# Reading a Binding Site: A Minibinder against a Copper-Binding Protein

The target is a copper-binding protein from Burkholderiales, and the sequence shown may be one domain of it. The binder is a minibinder of 64 residues.

Target sequence: MKWVFAFLLCGVSMGTVQAHNHAHSHGAGHEAAAPAATDEWVDGEVRKLELAAGKVQLKHGPIKHMDMPPMTMVFHVKEPALLNGLQVGDKLKFRVVREGGKFMVTEIQR

Starting binder: SFLEEFEELSEDSKDNRRYFRTLLRRNGITRYSDLEIVREFKKLLKENPEDVVNAMFDFVEKVQ

Structure prediction before any mutation:
Amino acid sequence: MKWVFAFLLCGVSMGTVQAHNHAHSHGAGHEAAAPAATDEWVDGEVRKLELAAGKVQLKHGPIKHMDMPPMTMVFHVKEPALLNGLQVGDKLKFRVVREGGKFMVTEIQR
Amino acid sequence: SFLEEFEELSEDSKDNRRYFRTLLRRNGITRYSDLEIVREFKKLLKENPEDVVNAMFDFVEKVQ
């Protein structure tokens, strides 16, 4: 398996730069290097906030990595600070994982 | 109460009920008839009117 060497020393090294082909600046994902389903940004609209409980009800778009259709449901947030400044009716993008049988919001982008 | 029937007909409840059946089947749970699935979904919705989706997942875990 010779490919290992190419990645470790030569190709990847020049490529670091590459993370390569920086050219992607913000468009770095151009090389299709960020296909991970867990990196999906999901559309959401705040329907209810339960700050003390660390919960938010979102009317969300499809969640592709979970094969989940659009629906309205309650999410737990990984950190309470994620809910800071949110109001009912706000539109946002979020990342979500399934952790311990719960849906956990890990990141919010407004 | 009477409002419960209206809530069952909400735009999201139909999709959630359909997903509940899918969720049961995906987890290998096939012993519930379509009628029983509807009945269980209505019960979950009544008890969790704003969080039925999580209640569906809890139910599936409980009956596995």

The site combines strands and loops. Its nonpolar surface comes from Met66, Met68, Pro69, Met71, Met73 and Phe103. Around this lie positive charges at Lys55, Arg98 and Lys102, and negative ones at Glu50 and Asp67. The starting binder meets it with helix 2, helix 4 and the loop before helix 4. Its Tyr19, Val53 and Phe57 cover nonpolar surface, while its Glu50 and Glu61 pair with the target's Lys48 and Arg98.

Both the structures and the verdicts on binding are computed, the verdicts from interface scores on predicted models; nothing here is measured. Each mutant is compared with the baseline, the best design so far, and replaces it only if it scores better.

## The lysine edge and the methionine face

The first mutant carries E50K and D51G, both in the binder's loop. Predicted affinity decreases, so the starting design remains the baseline. The binder's Glu50 had a salt bridge with the target's Lys48, and Asp51 packed against Val74; Lys50 and Gly51 hold no steady contact. The binder shifts, and Tyr19 gains a hydrogen bond to the backbone of Met66 without rescuing the score. A likely reason is charge: a lysine at position 50 would repel Lys48 rather than attract it.

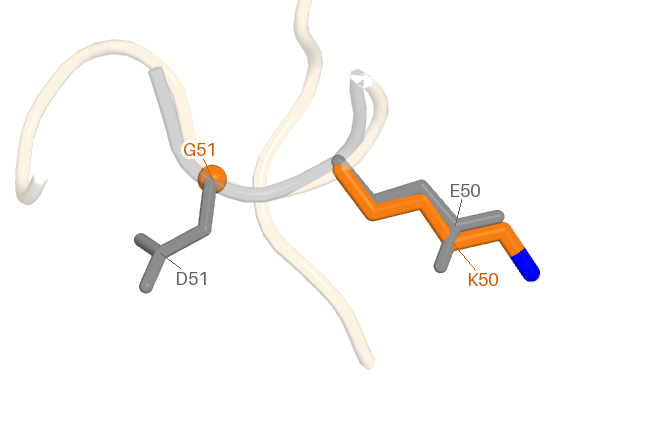
Close-up of E50K and D51G, with the old side chains gray and the new ones orange; target residues would be blue, but none is close enough to be drawn. In every panel, a dashed line is a polar contact in that particular model; only those that persist from model to model count as bonds in the text.

The second mutant combines Y19F and E50D with F57Y. It is predicted to bind more tightly and becomes the baseline. Phe19, on helix 2, keeps Tyr19's contacts with Pro69 and Met71, and Tyr57, on helix 4, keeps Phe57's with Met68, Arg98 and Phe103. Asp50 retains the salt bridge with Lys48, and its backbone adds a hydrogen bond to the target's Gln57. Arg26 now packs against Asp67. Perhaps the shorter acid keeps the attraction to lysine while easing repulsion from the target's Glu50, but the three edits cannot be separated.

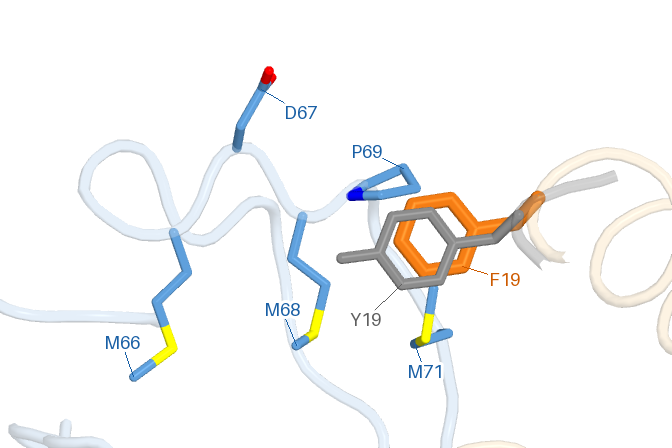
Close-up of Y19F beside the target's Met66, Asp67, Met68, Pro69 and Met71.

## The Gly101 loop and the outer side of helix 2

The third mutant pairs N16A on helix 2 with N54S on helix 4. By the score it is superior, and both edits are carried forward. Position 16 only grazes Met71 before and after. Asn54 had bonded to the backbone of Val74; Ser54 instead bonds to the backbone of Gly101. As the binder shifts, Asp12 reaches Thr72, Asp15 reaches Met71 and Phe19 adds Met68, while Asp50 loses Lys48 and Val53 loses Met71. Serine may suit this spot because it is small yet still able to hydrogen-bond, though N16A could share the credit.

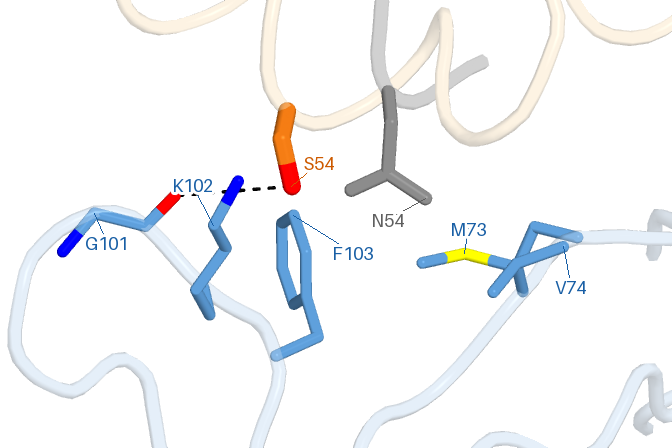
Close-up of N54S beside the target's Met73, Val74, Gly101, Lys102 and Phe103.

The fourth mutant introduces E11G and R17F, both on helix 2. The modelled interface improves, and the design becomes the baseline. Neither position touches the target before or after, and Asp15 even loses its packing on Met71. The contacts do not explain this gain. It is all the more surprising because glycine usually loosens a helix.

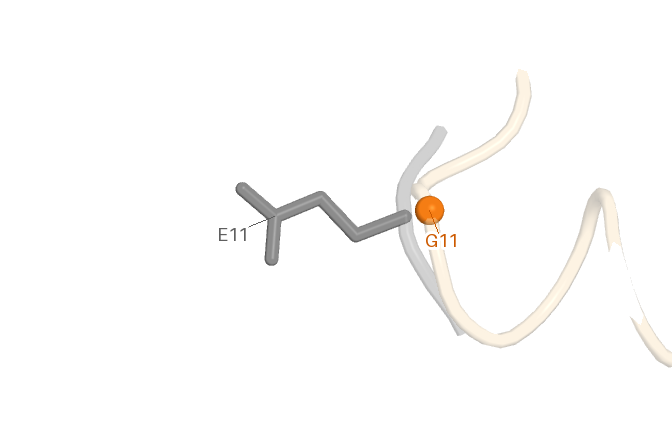
Close-up of E11G, with no target residue close enough to be drawn.

## Met73, Phe103 and the Arg98 corner

The fifth mutant has R26K on helix 2 and V53Y on helix 4. Predicted affinity decreases sharply, and the baseline stands. Arg26 had packed on Asp67 and bonded to its backbone; Lys26 does neither steadily, although it keeps the positive charge. Tyr53 trades Val53's contact with Phe103 for one with Met71. The shifted binder also loses Asp12 on Thr72 and Phe19 on Met68. Tyrosine is much larger than valine, so crowding is a plausible cause.

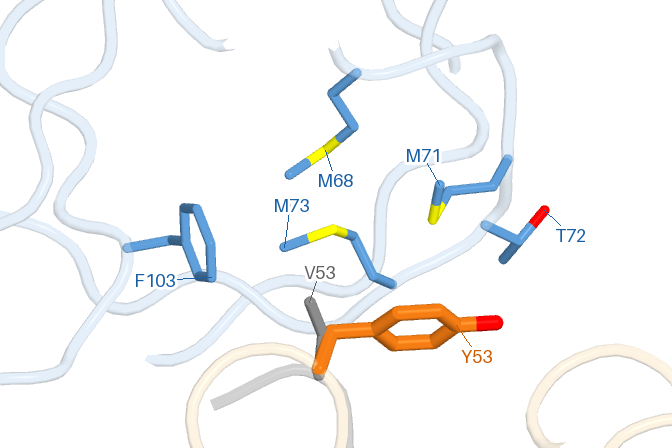
Close-up of V53Y beside the target's Met68, Met71, Thr72, Met73 and Phe103.

The sixth mutant brings together Y57F, V63R and Q64W, near the end of the binder. The predicted effect is strongly negative, and the baseline is kept. Phe57 holds Arg98 and Phe103 and even adds Met68, whereas positions 63 and 64 touch nothing steadily in either version. Extra packing is evidently not enough. Losing tyrosine's polar hydroxyl beside charged Arg98 may matter, but the other two edits could contribute.

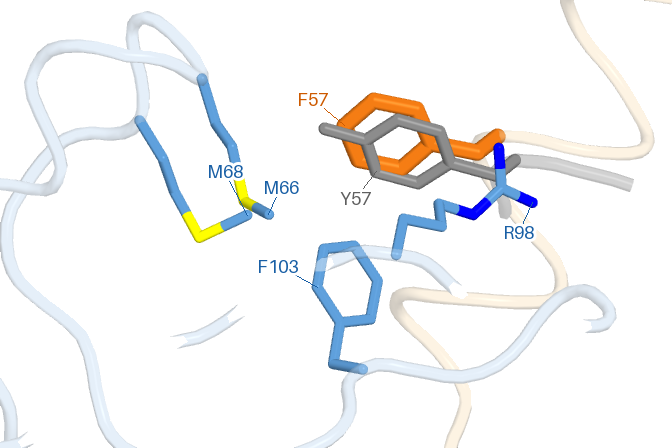
Close-up of Y57F beside the target's Met66, Met68, Arg98 and Phe103.

The seventh mutant joins A16E and F19L on helix 2 to E61M on helix 4. It is predicted to bind far more weakly, leaving the baseline unchanged. Glu16 packs on Met71, which Ala16 only brushed. Leu19 keeps Met71 but gives up Met68 and Pro69, and Met61 loses Glu61's light touch on Arg98. Leucine lacks the broad aromatic ring of phenylalanine, a likely reason for the smaller footprint.

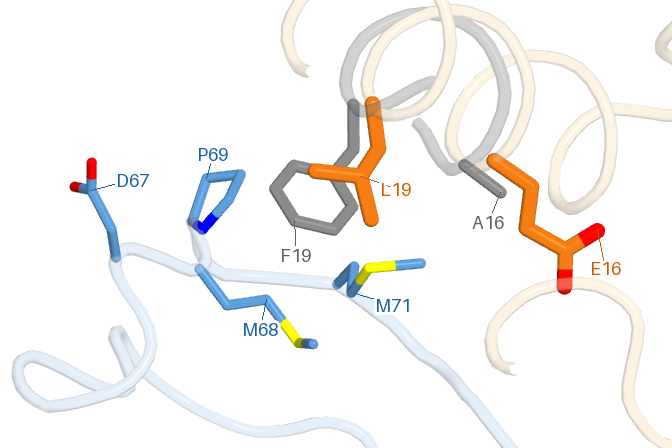
Close-up of F19L and A16E beside the target's Asp67, Met68, Pro69 and Met71.

The eighth mutant contains D12G, Y57D and V63E. It is inferior by a wide margin, and the baseline remains. The model settles on no trustworthy placement, so its new contacts cannot be read. In the baseline, Asp12 packs on Thr72 and Tyr57 on Arg98 and Phe103. Aspartate would bring a charge to Arg98 but no aromatic surface for Phe103, which may be part of the problem.

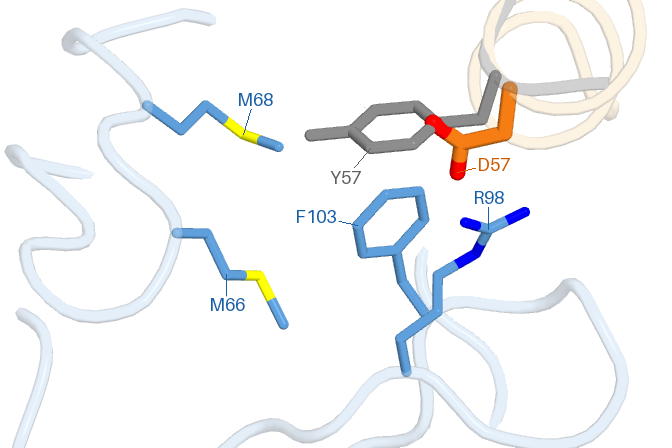
Close-up of Y57D, laid onto the earlier design's pose, beside the target's Met66, Met68, Arg98 and Phe103.

## From Thr72 across to Lys55

The ninth mutant tests D12Q with V53Y. The modelled interface deteriorates badly, and the baseline holds. Gln12 loses the contact with Thr72, and Arg26 stops packing on Asp67. Tyr53 this time touches Met71, Met73 and Phe103, more than Val53 does, yet the score falls. That again fits a residue too bulky for its place, though D12Q may also do harm.

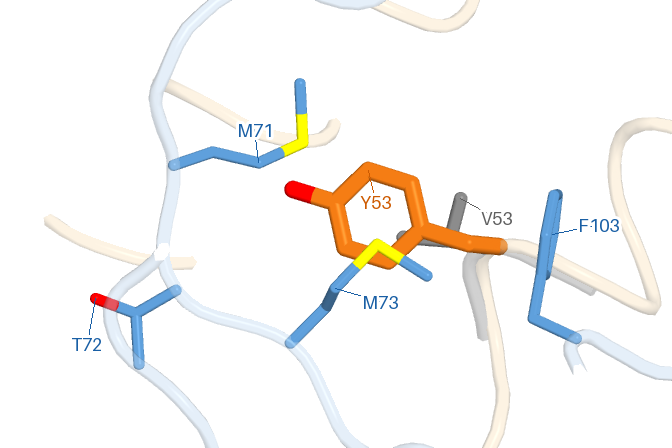
Close-up of V53Y beside the target's Met71, Thr72, Met73 and Phe103.

The tenth mutant includes D50N, S54D and K62Y. Predicted affinity drops heavily, and the baseline is retained. There, Asp50 forms a salt bridge with the target's Lys55, despite the nearby Glu50; Asn50 has no steady contact. Asp51 picks up the bridge to Lys55 instead. Asp54 loses Ser54's bond to the Gly101 backbone and only skims its neighbors, and Tyr62 loses a faint touch on Phe5. Asparagine's lack of charge plausibly accounts for the broken salt bridge at position 50.

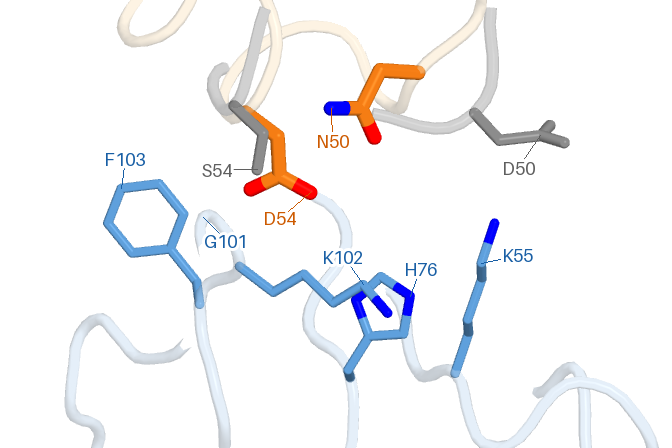
Close-up of S54D and D50N beside the target's Lys55, His76, Gly101, Lys102 and Phe103.

The eleventh mutant puts F19E, D51E and D58N together. It is predicted to bind more weakly, so the baseline stays. Glu19 keeps Pro69 and Met71 but loses Met68. Glu51 gains a salt bridge with Lys55 and a hydrogen bond to His76, while Asn58 replaces Asp58's salt bridge to Arg98 with hydrogen bonds to Arg98 and the Gly101 backbone. Ser54 loses its own bond to that backbone. A charged side chain on the nonpolar methionine face is a probable cost that the new polar contacts do not repay.

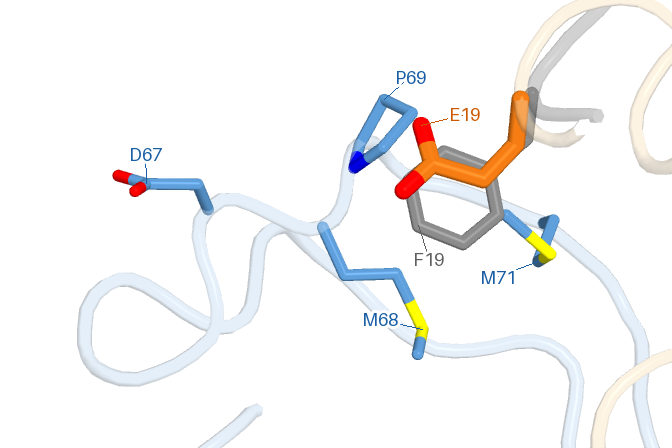
Close-up of F19E beside the target's Asp67, Met68, Pro69 and Met71.

The twelfth mutant applies D15E, Y57F and D58N. The score falls far below the baseline, which is kept. Glu15 gains packing on Met71 and a hydrogen bond to the backbone of Thr72, and Phe57 gains Met68. Asn58, however, keeps only a hydrogen bond to Arg98 where Asp58 had a salt bridge. Loss of that charge pairing is a reasonable suspect, alongside the loss of Tyr57.

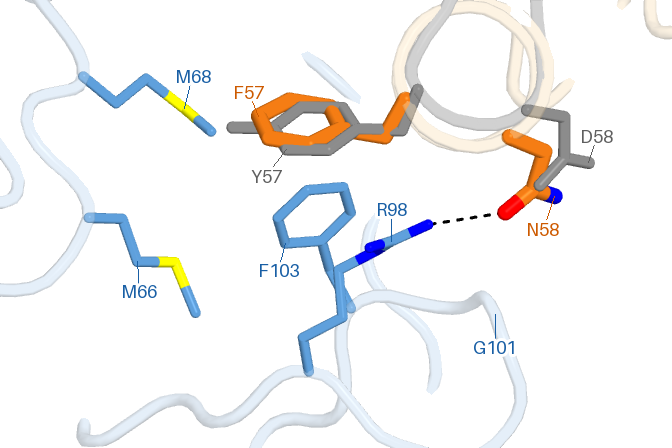
Close-up of Y57F and D58N beside the target's Met66, Met68, Arg98, Gly101 and Phe103.

## Asp67, Met68 and the return to helix 4

The thirteenth mutant holds F19Y and R26H, both on helix 2. The predicted effect is severely negative, and the baseline is unchanged. Tyr19 keeps all three of Phe19's contacts and adds a hydrogen bond to the backbone of Met66. His26 merely grazes Asp67, losing Arg26's bond and packing. Histidine's shorter reach and weaker positive charge may explain that loss.

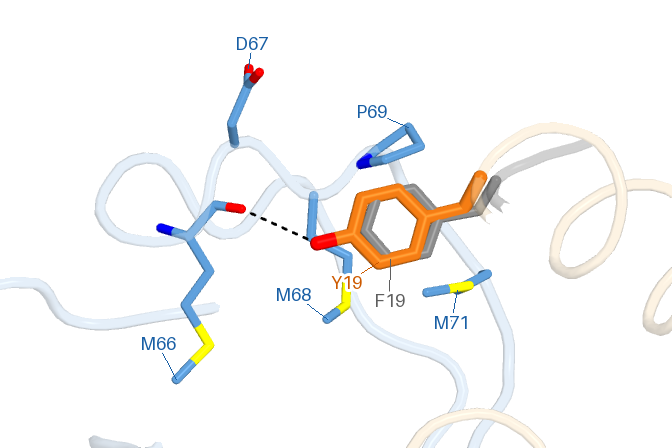
Close-up of F19Y beside the target's Met66, Asp67, Met68, Pro69 and Met71.

The fourteenth mutant unites D50N with V53I. It is much inferior by the score, and the baseline survives. Asn50 loses the salt bridge with Lys55 and only brushes Val74. Ile53 keeps Met73 and Phe103 and adds Met71. The missing charge at position 50 is the simpler explanation, though isoleucine's extra bulk may also count.

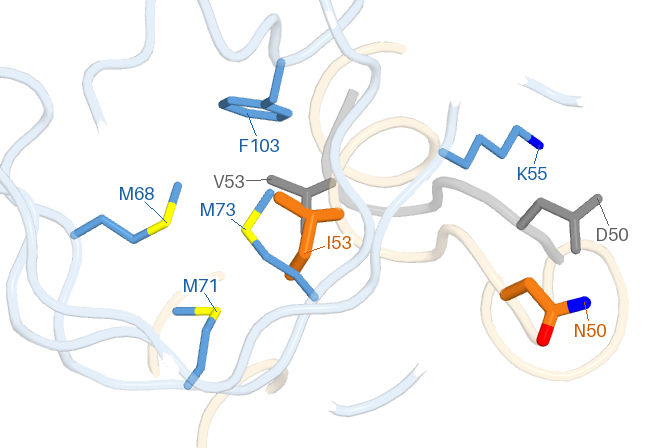
Close-up of V53I and D50N beside the target's Lys55, Met68, Met71, Met73 and Phe103.

The fifteenth mutant features F19L, V53L and E61R. Predicted affinity decreases greatly, and the baseline stands. No reliable placement emerges, so the new contacts are unknown. Arg61 would set a positive charge near Arg98, a plausible source of repulsion, but no single edit can be blamed.

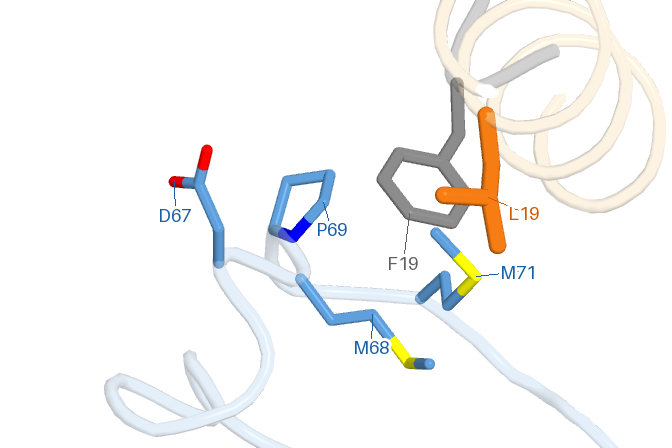
Close-up of F19L beside the target's Asp67, Met68, Pro69 and Met71.

The sixteenth mutant comprises F19N, N27K and V63F. It is predicted to bind more weakly, and the baseline is kept. Asn19 retains Pro69 and Met71 but loses Met68; positions 27 and 63 have no steady contact in either version. Asparagine is polar and smaller than phenylalanine, a poor match for this nonpolar patch.

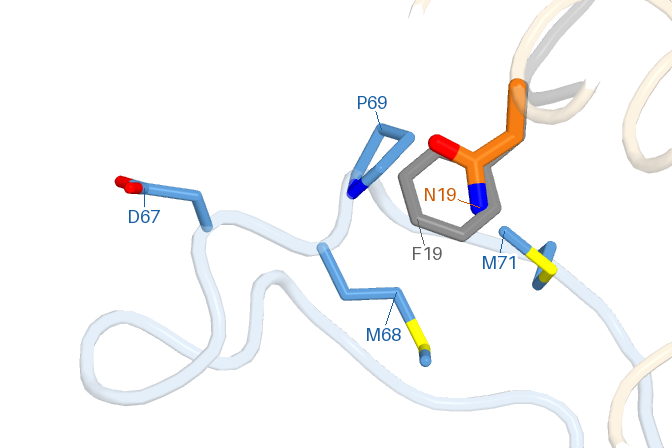
Close-up of F19N beside the target's Asp67, Met68, Pro69 and Met71.

The seventeenth mutant assembles V53I, S54A and Q64E. The modelled interface deteriorates, leaving the baseline in place. Ile53 adds Met71, Ala54 packs on Phe103, and Asp51 gains a hydrogen bond to His76. Position 64 remains clear of the target. What disappears is Ser54's bond to the Gly101 backbone, which alanine's nonpolar side chain cannot make; this may outweigh the gains.

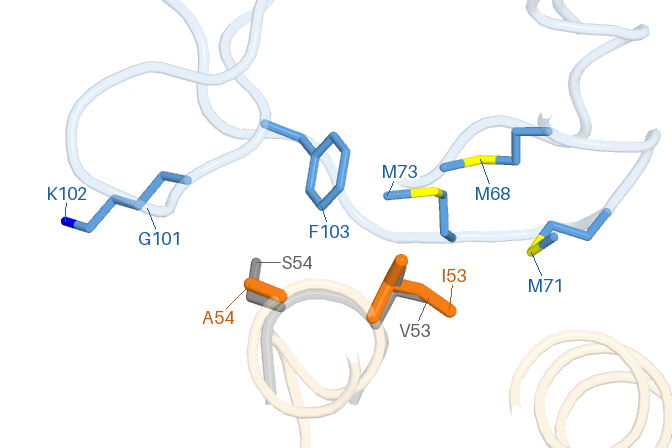
Close-up of V53I and S54A beside the target's Met68, Met71, Met73, Gly101, Lys102 and Phe103.

The eighteenth mutant couples R26Q with S54A. By the score it is inferior, and the baseline is not replaced. Gln26 loses both the packing on Asp67 and the bond to its backbone. Ala54 again loses the Gly101 bond, while Asp51 again gains one to His76. Two polar anchors vanish together, a likely but undivided cause.

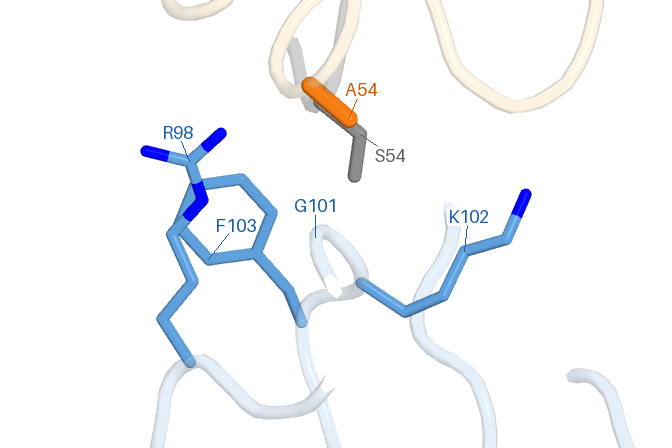
Close-up of S54A beside the target's Arg98, Gly101, Lys102 and Phe103.

## The complete interface

The best design is therefore the fourth mutant, with Y19F, E50D, F57Y, N16A, N54S, E11G and R17F accumulated. It is predicted to bind far more tightly than the start, and its modelled interface is confident.

Final binder: SFLEEFEELSGDSKDAFRFFRTLLRRNGITRYSDLEIVREFKKLLKENPDDVVSAMYDFVEKVQ

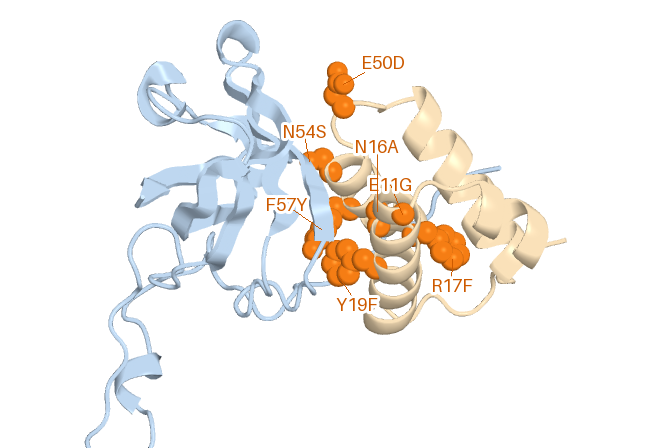
The whole final complex, with the target pale blue, the binder pale orange and the side chains that differ from the start shown as orange spheres.

## What this target wants from a binder

The predictions favor a broad aromatic residue at binder position 19, over Met68, Pro69 and Met71. Phe is the best choice seen; Leu, Glu and Asn all accompany losses, and so does a return to Tyr, though always with other edits. At position 53, beside Met73 and Phe103, they favor compact Val. Ile, Leu and Tyr are all bulkier and all appear in weaker designs, even when they add contacts.

Around this core, polar groups need specific partners. Position 54 favors Ser, bonded to the Gly101 backbone. Position 26 favors Arg at Asp67, as Lys, His and Gln all lose its steady contacts. Position 50 favors Asp near the target's lysines, and position 58 favors Asp facing Arg98. Tyr is preferred at position 57, between Arg98 and Phe103, although the contacts alone do not show why it outdoes Phe. Asp12, against Thr72, also seems worth keeping, on thinner evidence.

What to avoid is neutralizing or reversing the acids that face lysine and arginine, placing polar groups on the methionine face, and enlarging Val53. Counting contacts is also a poor guide, since several weaker mutants gained them. Most of these lessons come from combined edits, so they remain predictions to be tested one change at a time.